Designing a minibinder against TusB

The target is Protein TusB from Buchnera aphidicola.

Target sequence: MLHILMRSPFEINMILLIDLLRSNDDVVVLQDSVILSVNDNIFLKKLLSIPIVLYAIKQDVYARGIQKIISYKVNVIDYVQFVYLTKKHKKQMSW

Starting minibinder sequence: SLAEAIAGLEQARRDVRNGESIERTIARLRDVRDALERFIDRSFVRTYSSLLERARSPTDLLELIEMSLRRARAA

Computed backbone of the complex, before any changes:
């Protein structure tokens, strides 16, 4: 399943998301959710404890001024790569 | 100075960990924002302001503080 996060991490039920994540899920963060990609974010450590891949949209990272502090464990991607992710998974969930 | 902004963030972190009121910590973090905008790009300062407005818990404040320390130390 692809999990698509767009809202601020202050507004997402992160505990529920972490409980729903399974192996072979992917998580992509867009818009305000890109803040989850910052090194030392408390939810980032919990997300990456699950065998998933975390992606962040480059445009939204740069628009928020966090490009210098993104964790090396997060894959920064463009919109072409994002479209590929949406086609890779049969099911998608938005948060 | 940027050092003063970093010190303010570190003090705010201690205050949250010591159980200081959310409202007082938000007020301190507004003062830190004014110092940050002298040295940090406007796009980050807008992100800081947006998150500060939405912060409702000590956890929210700690996340904002830790992110801002990382950004300020990378400047």
């Amino acid at each position: 399943m692809l999990h698509i996060l767009m809202r601020s991490p202050f507004e997402i039920n992160m505990i529920l998301l972490i409980d729903l994540l399974r192996s072979n899920d992917d998580v992509v963060v867009l818009q305000d959710s890109v803040i989850l990609s910052v090194n030392d974010n408390i939810f980032l450590k919990k997300l990456l404890s699950i065998p998933i891949v975390l992606y962040a949209i480059k445009q939204d990272v740069y628009a928020r001024g966090i490009q210098k502090i993104i964790s090396y464990k997060v894959n920064v991607i463009d919109y072409v790569q994002f479209v590929y992710l949406t086609k890779k998974h049969k099911k998608q969930m938005s948060w | 100075s940027l050092a003063e902004a970093i010190a303010g963030l570190e003090q705010a972190r201690r205050d949250v960990r010591n159980g200081e009121s959310i409202e007082r910590t938000i007020a301190r973090l507004r003062d830190v924002r004014d110092a940050l905008e002298r040295f940090i790009d406007r796009s980050f300062v807008r992100t800081y302001s947006s998150l500060l407005e939405r912060a409702r818990s000590p956890t929210d404040l700690l996340e904002l503080i830790e992110m801002s320390l990382r950004r300020a130390r990378a400047a």

Every structure and every effect on binding described here is a computed prediction, presumably a sensible estimate but never a measurement.

Trial 1. The starting design is the first template. F44L replaces a phenylalanine in the binder's third helix that packs against target I66. The mutation is predicted to be harmful, and the variant has no reliable placement on the target. Leucine is still hydrophobic, but may lack the reach and broad face that the ring offers I66.

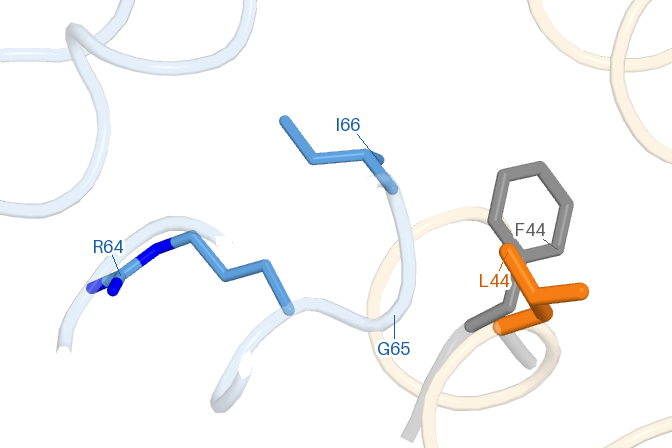
F44L on the template's pose near target R64, G65 and I66, with the old side chain gray, the new one orange and target residues blue. Here and below, any dashes link polar atoms that lie close in one sampled model; only those that persist from model to model count as bonds in the text.

Trial 2. L51I alters a leucine in the same helix that rests on target F10 and I35. This variant ranks lower, and how it would sit on the target is uncertain. Isoleucine has the same volume but branches next to the backbone, which may fit this hydrophobic patch less well.

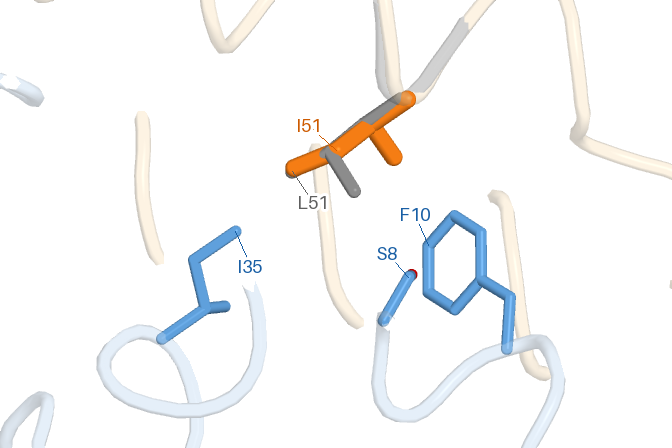
L51I on the template's pose, beside target S8, F10 and I35.

Trial 3. In the binder's fourth helix, R70 forms a salt bridge with target D40 and packs against D40 and I69. R70F is expected to hurt, and yields no dependable binding geometry. A ring could in principle cover I69, but it cannot pair with an aspartate, so the lost polar character is a plausible cause.

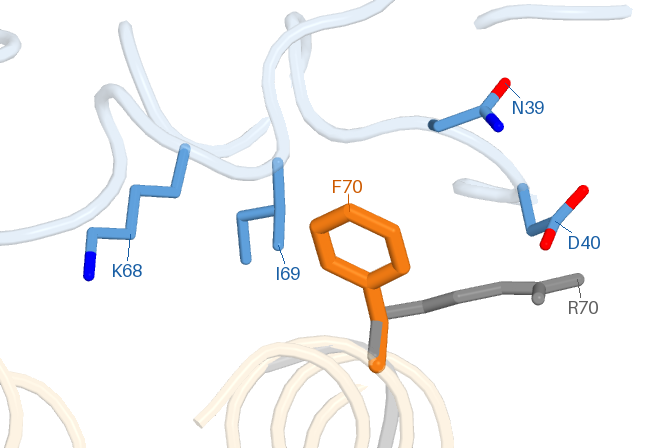
R70F on the template's pose, with target N39, D40, K68 and I69.

Trial 4. E63A shortens a glutamate in the fourth helix that lies against target N41 and I42 and hydrogen bonds to the backbone of I42. Predicted affinity increases sharply. The alanine gives up those contacts and only grazes target F10, so new packing does not explain the gain. Perhaps holding a charge beside this hydrophobic surface costs more than the hydrogen bond repays. This variant becomes the template.

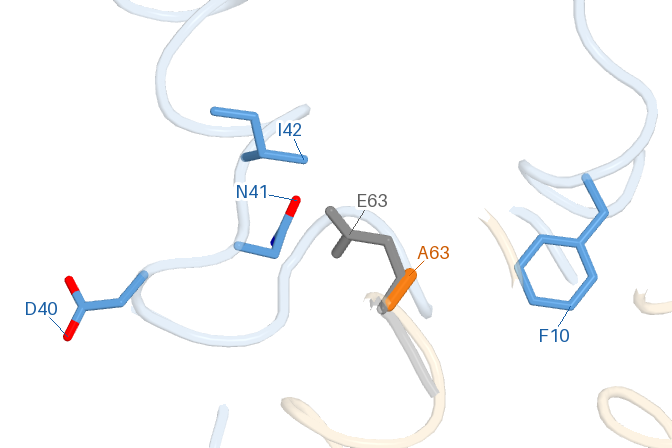
E63A among target F10, D40, N41 and I42.

Trial 5. R54K exchanges one basic residue for another in the third helix, where the arginine forms salt bridges with target E11 and D32. The mutation is predicted to be helpful. Lysine keeps both bridges and also packs against target F10 and E11, while binder A63 settles onto F10 and binder M67 reaches I35. The slimmer side chain may let the helices sit more snugly. R54K joins E63A in the template.

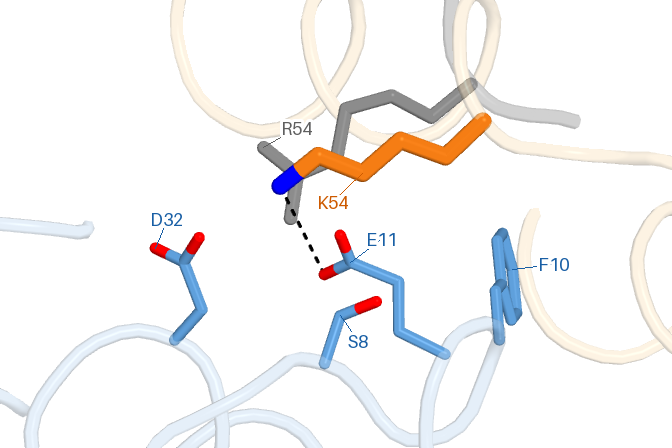
R54K with target S8, F10, E11 and D32.

Trial 6. S43A removes the hydroxyl from a third-helix serine that only skims target Y62, A63, R64 and G65. The variant ranks lower and is set aside. The alanine actually packs against target R64, so the contacts do not account for the decline.

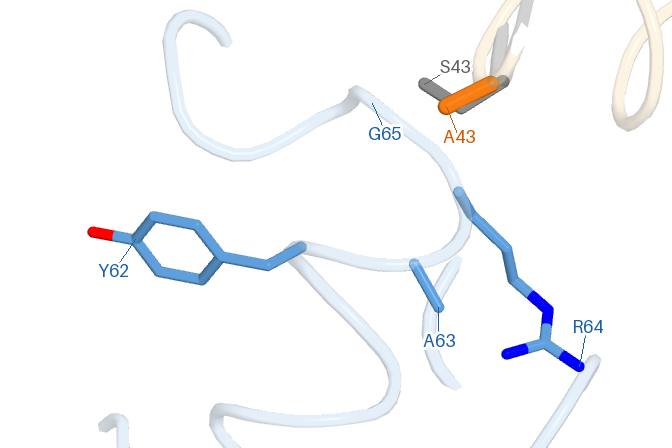
S43A next to target Y62, A63, R64 and G65.

Trial 7. Binder L64, in the fourth helix, has only a glancing contact with target F10. With L64T, predicted affinity decreases. Threonine brushes F10 too, but binder K54 and A55 no longer pack on that ring, and binder T47 stops packing on target R64. The leucine may support the interface indirectly, by holding the binder's helices in position.

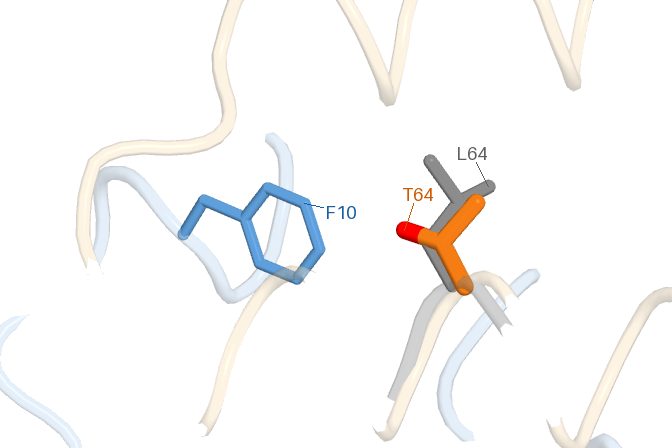
L64T and target F10.

Trial 8. S43A/K54R/M67L changes the serine near target R64, the lysine paired with E11 and D32, and a fourth-helix methionine that covers target I35 and V38. The combination is expected to hurt badly. A43 remains peripheral, R54 bridges only to D32, and L67 retains only V38. Binder A55 and A63 lose F10, and binder T47 trades its packing on R64 for I35. S43A and arginine at 54 have each been unfavorable alone, so the damage may well be shared.

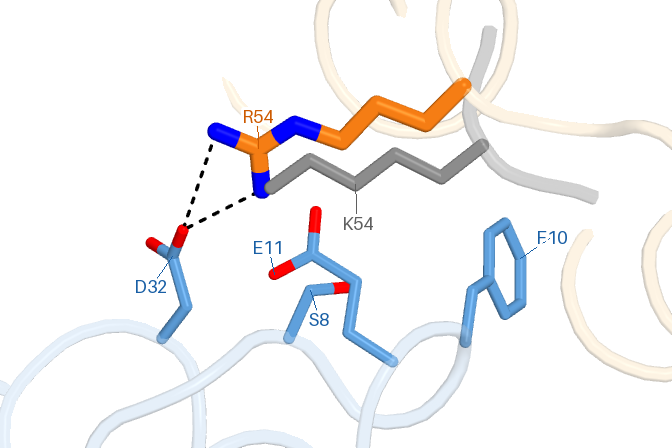
K54R near target S8, F10, E11 and D32.

Trial 9. K54R/D60N/M67L makes the same substitutions at the lysine and methionine, and neutralizes a fourth-helix aspartate that lies against target F10. It ranks far below the template. R54 preserves the lysine's packing and both salt bridges, and N60 still meets F10, but L67 again misses I35 and binder T47 loses its packing on target R64. These modest changes hardly explain so large a drop, and no one mutation can be blamed.

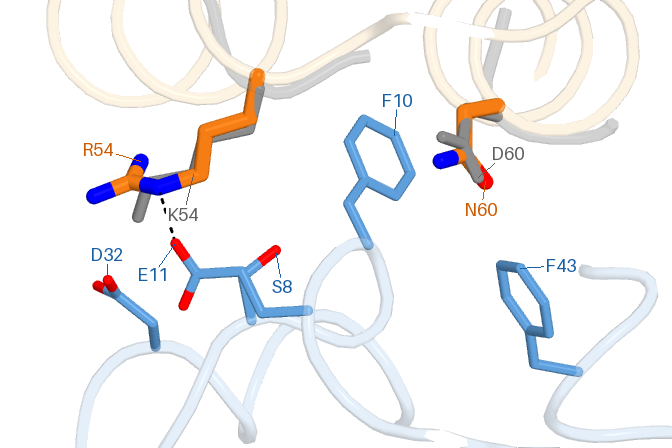
K54R and D60N with target S8, F10, E11, D32 and F43.

Trial 10. M67V changes only the methionine that spans target I35 and V38. The mutation is predicted to be harmful. Valine still touches both residues, so any difference presumably lies in the quality of the fit. It is shorter and less adaptable than methionine, and less suited to a helix.

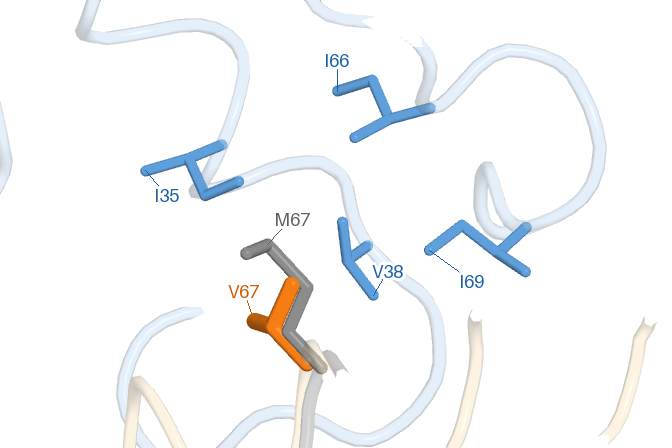
M67V facing target I35, V38, I66 and I69.

Trial 11. T59I/M67L/R70K alters three residues along the fourth helix. In the template, T59 packs on target F43 and M67 on I35 and V38, while R70 lies against N39, D40 and I69, with a hydrogen bond to the N39 backbone and a salt bridge to D40. Predicted affinity decreases. I59 finds no stable partner, L67 keeps only V38, and K70 packs widely but makes neither polar interaction. Binder R71 gains a hydrogen bond to the backbone of target G65, which apparently cannot offset the combined losses.

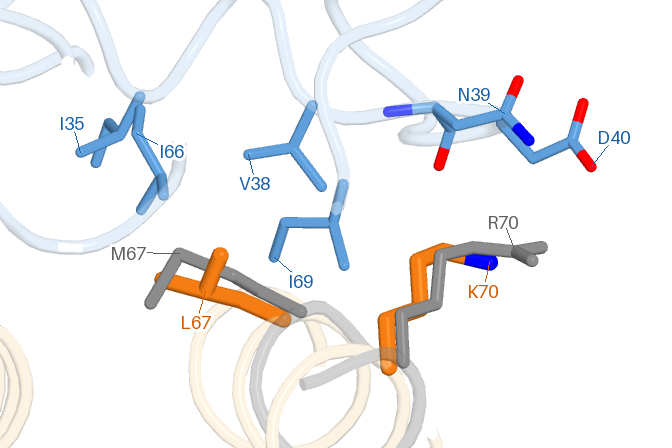
R70K and M67L with target I35, V38, N39, D40, I66 and I69.

Trial 12. Y48F takes the hydroxyl off a third-helix tyrosine that has no lasting contact with the target. The mutation is predicted to be harmless, with no clear benefit either. Phenylalanine likewise stays out of the interface, which probably explains the indifference. The template keeps its tyrosine.

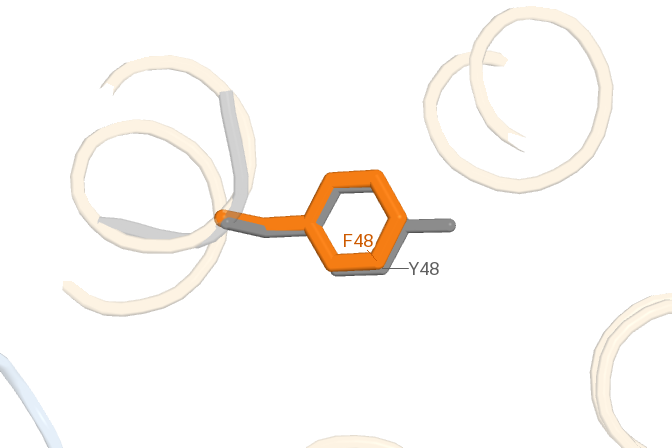
Y48F, with no target residue close enough to be drawn.

Trial 13. D60M puts a longer, hydrophobic side chain in place of the aspartate beside target F10. Predicted affinity decreases steeply. The methionine leaves F10 and merely brushes target I69, while binder A55 loses F10 and binder T47 loses its packing on R64. This suggests that the binder shifts. An aromatic neighbor does not guarantee that a greasier residue will fit.

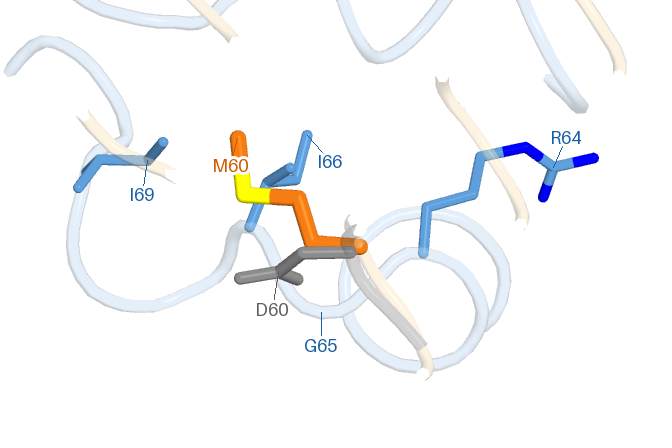
D60M, with the old binder laid onto the new pose, and target R64, G65, I66 and I69.

Trial 14. M67G removes the side chain that covers target I35 and V38. The variant ranks much lower, and its position on the target cannot be predicted with confidence. Glycine probably leaves a hydrophobic gap and loosens the helix. Together with the valine result, this points to a need for a long nonpolar side chain.

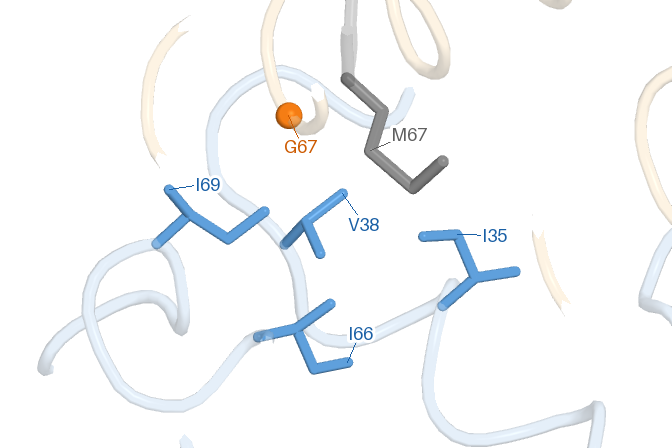
M67G with target I35, V38, I66 and I69.

Trial 15. D41R/K54E/D60P changes a binder loop aspartate that grazes target G65, the lysine bridging to E11 and D32, and the aspartate against F10. Together they are predicted to be very harmful. The binder adopts a different pose, with E54 on target I42, P60 on target D40 and R41 lacking a regular partner. Glutamate would be repelled by the acidic pair and proline could disturb the helix, but their effects cannot be separated here.

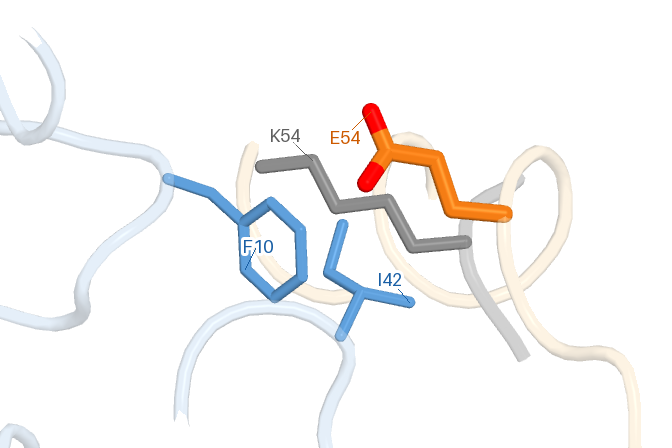
K54E, with the old binder laid onto the new pose, and target F10 and I42.

Trial 16. K54M substitutes an uncharged side chain of similar length for the lysine that packs on target F10 and E11 and pairs with E11 and D32. It is expected to hurt severely, and no trustworthy pose emerges. Methionine could supply packing but no salt bridges, so the positive charge appears central to this site.

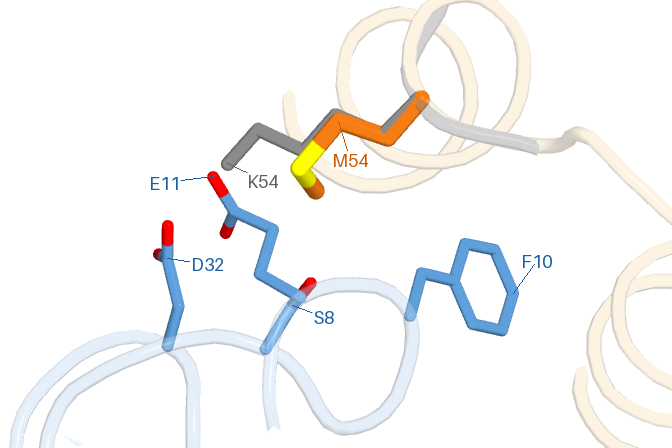
K54M on the template's pose, near target S8, F10, E11 and D32.

Trial 17. S43A/T59E/A63F changes the serine skimming target R64, the threonine on target F43 and the alanine on target F10. The combination is expected to help. F63 packs against target F10, I35, N41 and F43, and E59 lies on I42. A43 stays peripheral, and binder M67 gives up I35. A ring filling the largely hydrophobic space at 63 is an attractive explanation, especially as S43A alone ranks lower, but no trial isolates it. All three mutations enter the template.

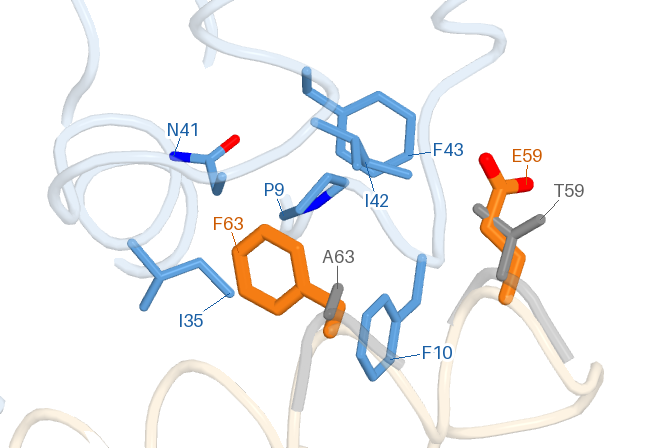
A63F and T59E with target P9, F10, I35, N41, I42 and F43.

Trial 18. A43Q lengthens the binder alanine that lightly touches target Y62, A63, R64 and G65. Predicted affinity is essentially unchanged. Glutamine packs against target A63 and R64, but contact at this edge seems to add little. The template retains alanine.

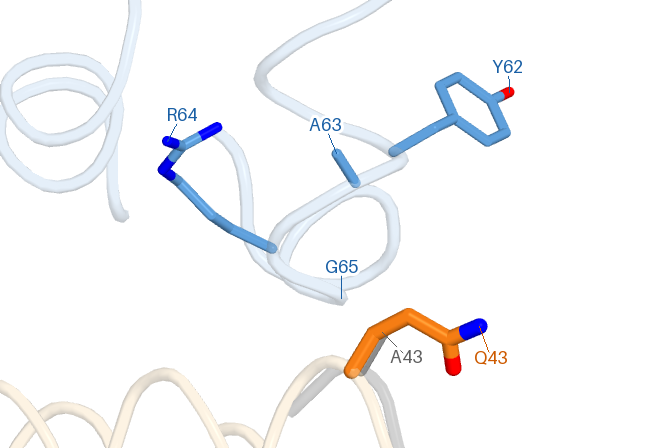
A43Q alongside target Y62, A63, R64 and G65.

The best design overall is the one from trial 17. It carries S43A/R54K/T59E/E63F relative to the starting design, ranks far higher, and has a confidently predicted interface.

Final minibinder sequence: SLAEAIAGLEQARRDVRNGESIERTIARLRDVRDALERFIDRAFVRTYSSLLEKARSPEDLLFLIEMSLRRARAA

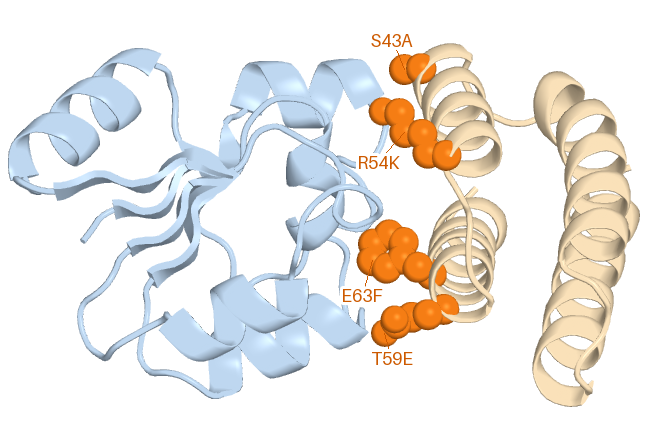
The whole final complex, with the target pale blue, the binder pale orange and side chains that differ from the start as orange spheres.

The predictions favor a binder that covers the hydrophobic surface around target F10 and I35. Binder L51 and F63 meet both residues, with A55 and D60 also against F10. At 63, alanine is much better than glutamate, and phenylalanine belongs to the best combination. Nearby, the favored residues are aromatic F44 against target G65 and I66, and long, flexible M67 against V38. Binder T47, though never varied, adds a hydrogen bond to the backbone of target R64.

Two basic residues complete the interface. Position 54 favors a positive charge for target E11 and D32, with lysine ahead of arginine. Position 70 favors arginine, which in the final design packs against target N39, D40 and I69 and hydrogen bonds to the N39 backbone.

The predictions argue against removing either positive charge, shrinking binder F44 or M67, putting isoleucine at 51 or methionine at 60, and replacing the supporting L64 with threonine. Phenylalanine at 48 and glutamine in place of alanine at 43 are tolerated, but offer no predicted gain.